# Shaping a minibinder for bacterial hemerythrin

A lone histidine sits among the isoleucines, valines and lysines of this site on bacterial hemerythrin, an iron-containing protein that carries oxygen. Facing it is a 70-residue minibinder with two helices.

Target sequence: MAIIWTEDLSTGVSQIDEQHKELFKRVNDLIAACSKGKGREEIVKVMDFLGEYVVMHFGAEEKYMQDNDFPGYRAHKEQHDGFVTEFNEVKRKMEQNGPTVDLVVKINHFLIDWLINHIKKTDKVLGAFLKNKI

Starting binder: SLSPPEIKLENTLSDIEIAEVWLEVLEMELENTDDPEDKKIVKKFIKKAKKKLKKLEKKKKKLLKEVKSE

Predicted starting complex, target first:
């Protein structure tokens, strides 16, 4: 079972498309680990990866938005900033309390739901705009 | 280009896909959980996920009618 990147999600920017594919891969790795009963181990690895990669990815998108005068820049950046804030809070709780079932389930949901929705909905709007500009 | 109700339908279909994947993840977690108290926690999340999926299916039906009216 997997969430599949499809061509309709393409932004027209190969850098962003490859970053989206990598994020889908990491979410799918988390899903696969859960099927093997290793979701708690995998969530730690996914959170370590995301702590650096997502900030870099959001920065790349924001640069394309600014360079092309994307009218939705402010709203899109607010979503990015909201994710970073929530992600850091969740990471802090995991480090302090350890991976209780309640916390691990909430983190898995946050990561799967937020990242995929953002790419499929919000980044799709950016992609449609960039294709008309480039 | 997509009309406003067509965009809302696409977003709802995406929400349904994600909710279905999430429910499968929870069911796999339940199968891999031995502790009875942890099972109760996972079952509570499963109930919540099923409720959300049912709500999304109702939203999809409403949007399909709106798209057909255009």
């Amino acid at each position: 079972m997997a969430i599949i990147w499809t061509e309709d999600l393409s932004t027209g920017v190969s850098q962003i498309d490859e970053q989206h594919k990598e994020l889908f891969k990491r979410v799918n790795d988390l899903i696969a680990a859960c099927s093997k009963g290793k979701g708690r181990e995998e969530i730690v690895k996914v959170m370590d990866f995301l702590g650096e990669y997502v900030v870099m990815h959001f920065g790349a998108e924001e640069k394309y938005m600014q360079d092309n005068d994307f009218p939705g820049y402010r709203a899109h950046k607010e979503q990015h900033d909201g994710f970073v804030t929530e992600f850091n809070e969740v990471k802090r709780k995991m480090e302090q309390n350890g991976p209780t079932v309640d916390l691990v389930v909430k983190i898995n949901h946050f990561l799967i739901d937020w990242l995929i929705n953002h790419i499929k909905k919000t980044d799709k709007v950016l992609g449609a705009f960039l294709k008309n500009k480039i | 280009s997509l009309s406003p109700p067509e965009i809302k339908l696409e977003n709802t279909l995406s929400d349904i896909e994600i909710a279905e994947v999430w429910l499968e993840v929870l069911e796999m977690e339940l199968e891999n959980t031995d502790d009875p108290e942890d099972k109760k926690i996972v079952k509570k999340f499963i109930k919540k996920a099923k409720k959300k999926l049912k709500k999304l299916e109702k939203k999809k039906k409403k949007l399909l009618k709106e798209v057909k009216s255009e």

All structures and binding effects here are computational predictions, with no laboratory measurement behind them. Each candidate edits the working design, the best so far, and is compared with it.

## 1. E10G and V42I

Binder E10 forms a salt bridge with target K124, while V42 grazes target V101. Is this candidate predicted to at least match the working design?

No, it falls short. I42 rests against V101, but G10 has no steady contact. Losing the bridge, or glycine's loosening of the helix, may be responsible.

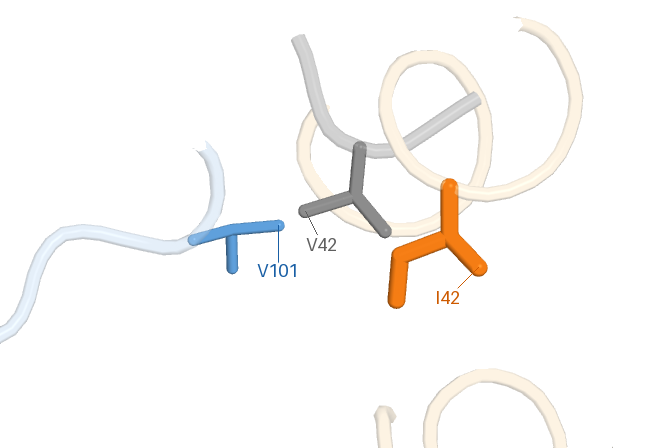
V42I beside target V101, with the old side chain gray, the new one orange and target residues blue. In every panel, a dashed line is a polar contact in that particular model; the text counts only contacts that most of the models share.

## 2. E10Y and W22Q

Binder E10 pairs with target K124, and W22 lies across target V105, N108, H109 and I112. Is the candidate predicted to bind more or less avidly?

Far less avidly, with no reliable placement on the target. Glutamine probably cannot replace tryptophan's broad ring, though E10Y may contribute.

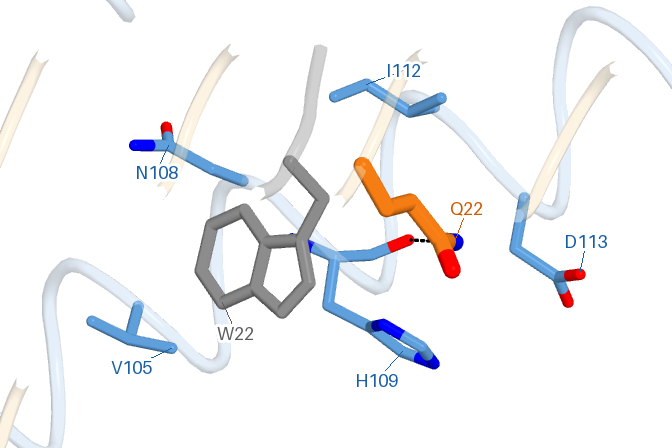
W22Q with target V105, N108, H109 and I112.

## 3. F45M

Binder F45, on the second helix, leans on target V105 and K106. Should we expect methionine to boost binding?

No, expect a steep decline. M45 touches only V105. A flexible chain may fill this spot less well than a rigid ring.

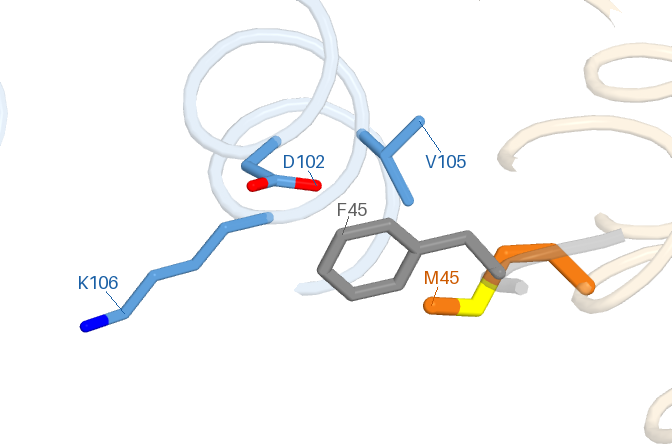
F45M with target D102, V105 and K106.

## 4. S14D and N32R

Binder S14 brushes target K120; N32 hydrogen-bonds to the backbone of target C34 and touches G37. Is the prediction better, worse or a tie?

Worse. D14 makes a salt bridge with K120, and R32 bonds to the C34 and S35 backbone. However, binder V21 leaves target M1 and I3, which may outweigh those gains.

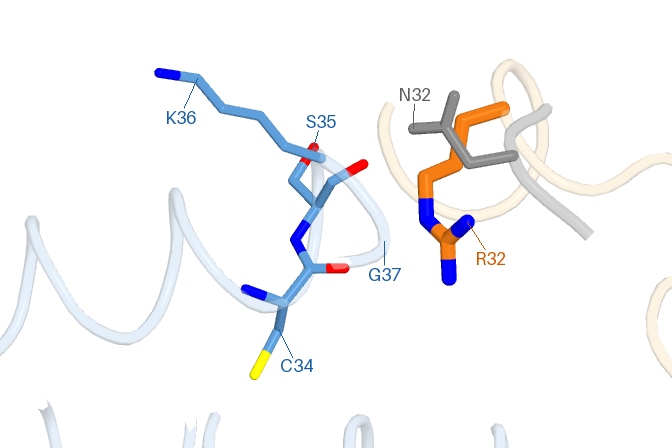
N32R with target C34, S35 and G37.

## 5. E17Q and I41P

Binder E17 pairs with target K120, and I41 sits against target V101 and D102. Is predicted binding diminished?

Yes, severely, and no trustworthy complex emerges. Proline probably disrupts the second helix, although the removal of E17's charge is not tested separately.

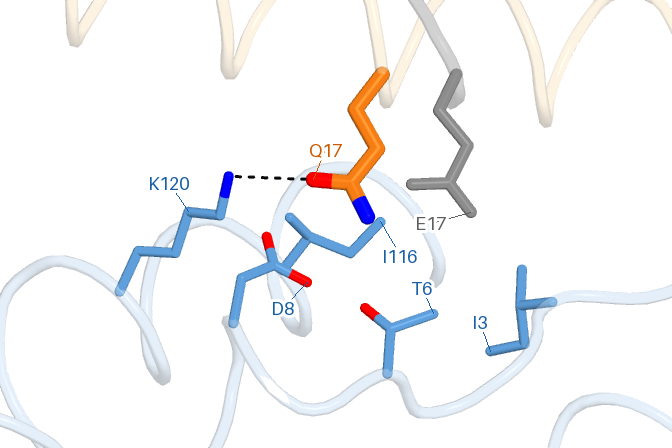
E17Q with target D8, I116 and K120.

## 6. N11W and V25T

Binder N11 touches target K121, and V25 meets target I31 and C34. Is this candidate predicted to keep up with the working design?

Yes, it roughly matches it, but is not adopted. Both new residues keep the old partners. Binder W22 loses much of its packing while I18 and V21 gain some, perhaps an even trade.

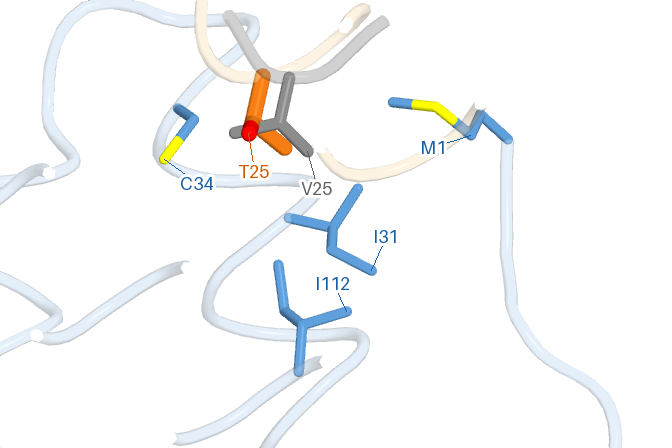
V25T with target I31 and C34.

## 7. S14D and E17K

Binder S14 skims target K120, with which E17 forms a salt bridge. Is modelled binding more or less avid?

About equally avid, so neither edit stays. The binder shifts, with D14 bridging to K120 and K17 to target D8. K17 also nears the like-charged K120, and binder D15 loses its bridge to target K121, so the changes may cancel.

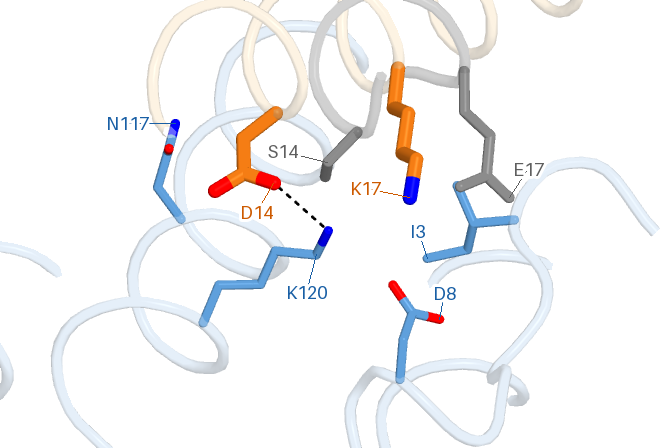
E17K and S14D with target D8, N117 and K120.

## 8. I18A

Binder I18, in the first helix, presses on target I116. Should we expect alanine to strengthen binding?

Yes, a boost is predicted, and I18A enters the working design. A18 still touches I116, and binder S14 now hydrogen-bonds to target N117 and contacts K120 and K121. The smaller side chain probably lets this stretch settle closer.

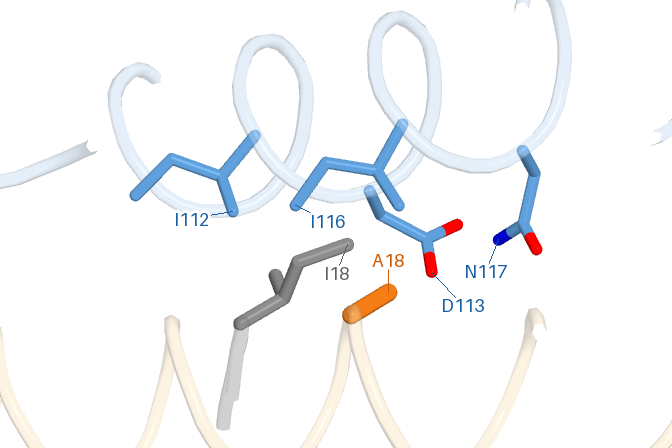
I18A with target I112, I116 and N117.

## 9. D15E and F45I

Binder D15 pairs with target K121, and F45 now covers target D102, V105 and K106. Which describes the prediction: better, worse or tie?

A tie, and the working design stands. I45 reaches only V105, while E15 keeps its bridge and adds a backbone hydrogen bond with target N117. Either isoleucine is tolerated or E15 compensates.

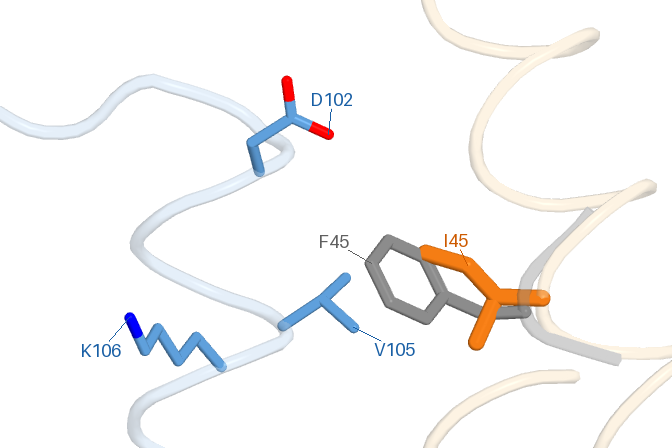
F45I with target D102, V105 and K106.

## 10. S14Y and F45N

Binder S14 bonds to target N117 and touches K120 and K121; F45 spans target D102, V105 and K106. Does modelled binding suffer?

Yes, it is diminished. Y14 keeps the lysine contacts without the hydrogen bond, and N45 retains only V105. Small, polar asparagine probably covers that valine poorly, but either edit could be costly.

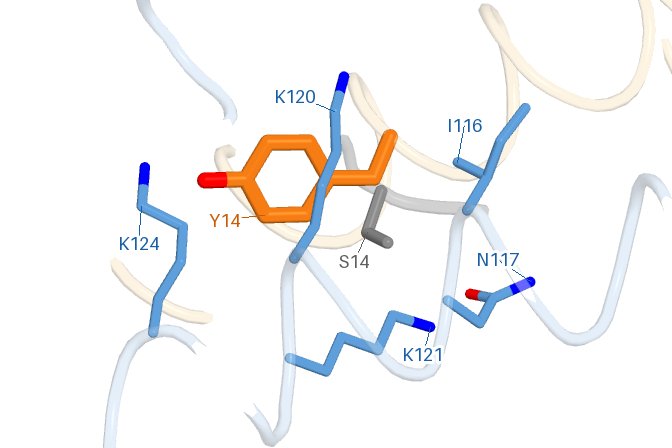
S14Y with target N117, K120 and K121.

## 11. N32H

Binder N32 now hydrogen-bonds to target S35. Is histidine predicted to do at least as well?

Yes, about as well, though N32 stays. H32 hardly reaches S35, suggesting that this peripheral bond contributes little.

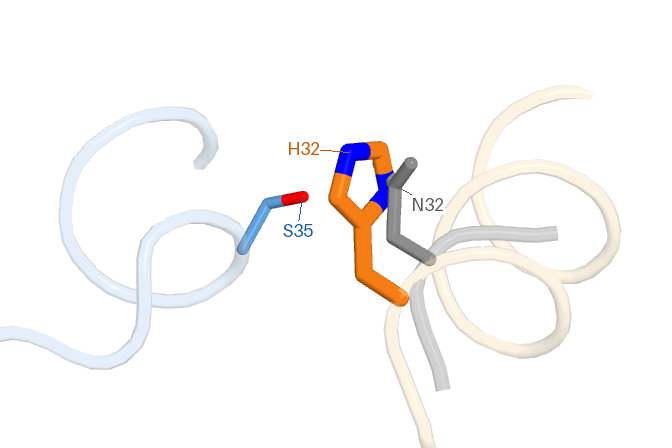
N32H beside target S35.

## 12. W22V and E29L

Binder W22 covers target V105, N108, H109 and I112, while E29 grazes target S35. Does predicted avidity rise or fall?

It falls sharply. V22 keeps only H109 and I112, although L29 gains packing against target S35 and V104. Both candidates lacking tryptophan fare badly, which points to the ring without isolating it.

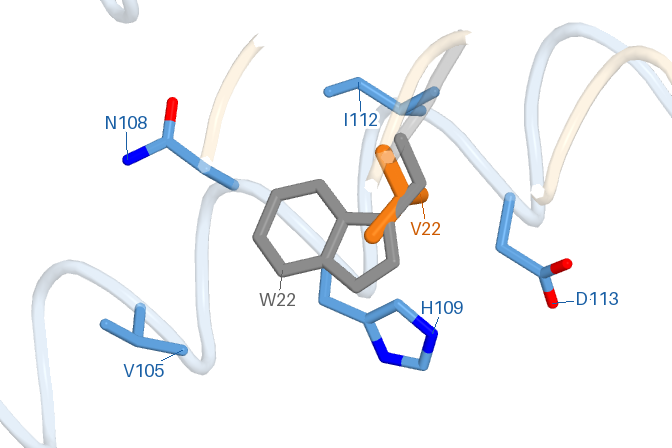
W22V with target V105, N108, H109 and I112.

## 13. A18M

Binder A18 rests on target I116. Should we expect a boost from methionine?

No, expect weaker binding. M18 adds contact with target I3, but binder S14 leaves target K121 and E17 leaves I116. Like isoleucine, methionine may prop the helix away.

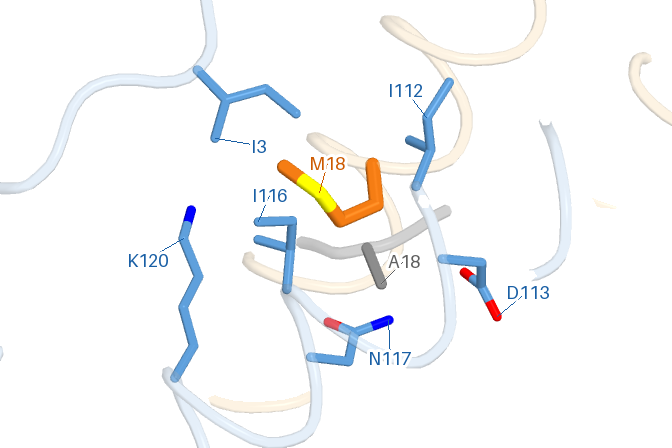
A18M with target I3, I112 and I116.

## 14. V21L and V25I

Binder V21 nestles against target I3, I112 and I116, and V25 also touches I112. Does the candidate come out better, worse or tied in the prediction?

Far worse, with no dependable binding arrangement. Enlarging two hydrophobic residues a turn apart may crowd the interface, though their separate effects are unknown.

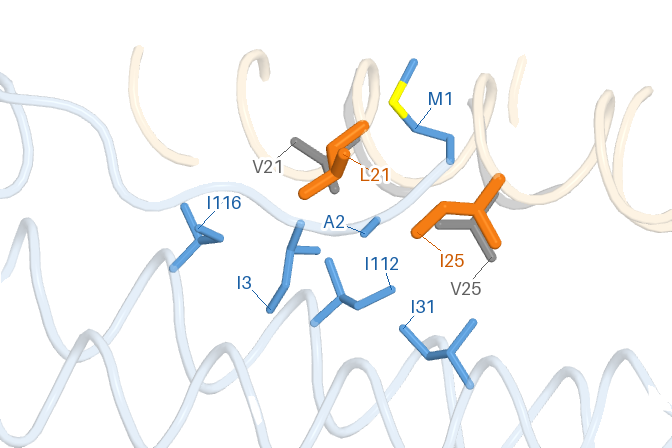
V21L and V25I with target I3, I31, I112 and I116.

## 15. F45M

Binder F45 contacts target D102, V105 and K106. With A18 now in place, does methionine diminish predicted binding?

Yes, greatly. M45 again holds only V105. So did I45 in a candidate that tied, so contacts alone do not explain the size of the drop.

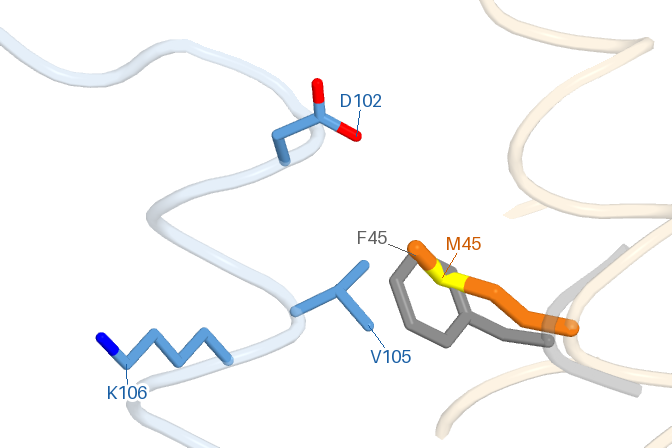
F45M with target D102, V105 and K106.

## 16. S14A and F45Y

Binder S14 bonds to target N117 beside K120 and K121, and F45 lies on target D102, V105 and K106. Is this candidate predicted to equal the working design?

Yes, and it surpasses it; both edits carry forward. A14 touches K120 without the N117 bond. Y45 packs against D102 and V105 and hydrogen-bonds to D102. Tyrosine's hydroxyl suits that carboxylate and alanine favors helices, so either could help.

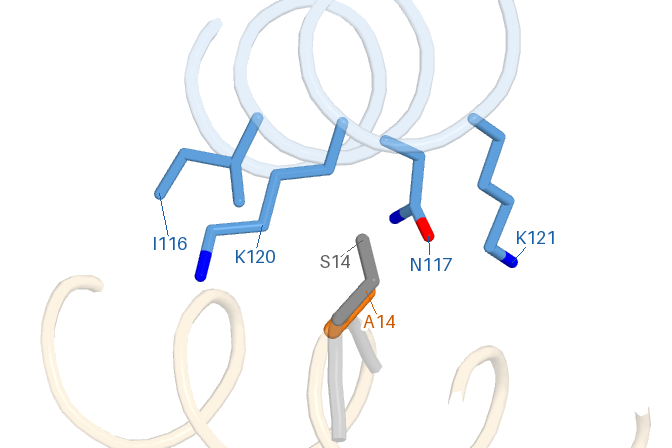
S14A with target N117, K120 and K121.

## 17. V21Q and E24L

Binder V21 now touches target I112 and I116, while E24 brushes target A2. Is the candidate expected to bind less or more avidly?

More avidly, and both edits are kept. Q21 lies against target I3 and I116 and hydrogen-bonds to the backbone of I4, in a loop. L24 has no lasting contact, so glutamine is the likelier contributor, though it is not tested alone.

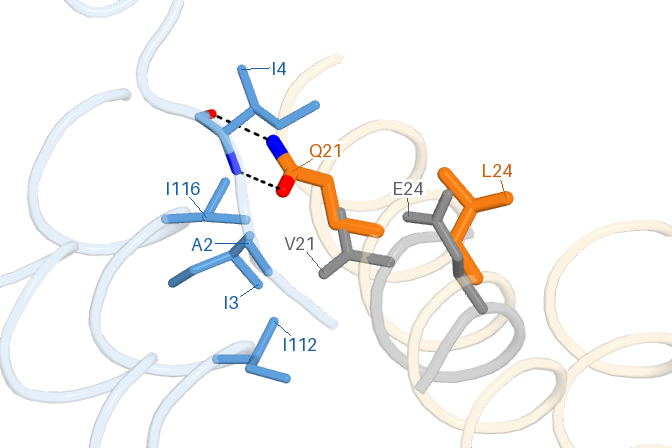
V21Q and E24L with target A2, I3, I4 and I116.

## 18. Q21K and N32H

Binder Q21 touches target I3 and I116 and bonds to the I4 backbone; N32 bonds to target S35. Should we expect stronger binding?

No, expect a decline. K21 keeps glutamine's contacts, while H32 only grazes S35. Since N32H was neutral earlier, suspicion falls on placing lysine's charge among isoleucines.

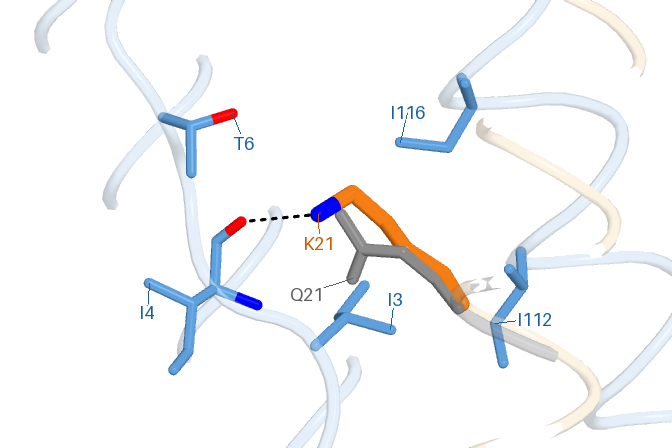
Q21K with target I3, I4 and I116.

## 19. K52E

Binder K52, on the second helix, has no steady target contact. Is the predicted result better, worse or a tie?

A tie, and K52 stays. E52 makes no lasting contact either, probably explaining why the charge reversal matters so little.

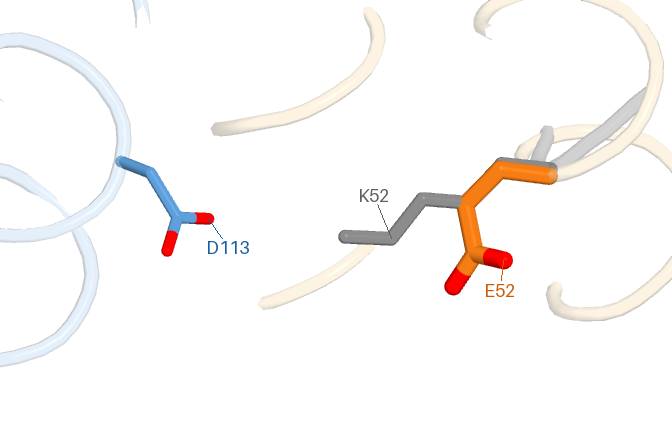
K52E with target D113.

## What does this target want from a binder?

The best design is candidate 17, carrying S14A, I18A, V21Q, E24L and F45Y. It is predicted to bind far better than the start, with a confidently modelled interface.

Final binder: SLSPPEIKLENTLADIEAAEQWLLVLEMELENTDDPEDKKIVKKYIKKAKKKLKKLEKKKKKLLKEVKSE

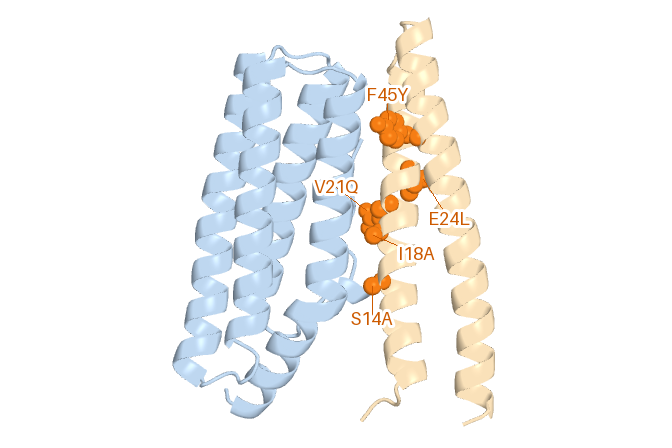
The final complex, with the target pale blue, the binder pale orange and side chains differing from the start as orange spheres.

The predictions favor a broad ring at binder position 22, over target V105, N108, H109 and I112, and tyrosine at 45, where it can cover target V105 and bond to D102. Position 18 does best small, with alanine against target I116; this is the only gain traced to a single edit. At 21, the predictions favor an uncharged side chain that reaches the target's I4 backbone.

Around this core, binder V25 meets target I31 and I112, and I41 meets target V101. Binder A14 lies against target K120 and K121, and acidic D15 pairs with K121. Position 32 accepts histidine, and 52 accepts either charge.

The predictions argue against methionine at 45, bulk at 18 and shrinking W22. Less certainly, they disfavor lysine at 21, larger hydrophobic residues at 21 and 25 together, and proline within the second helix.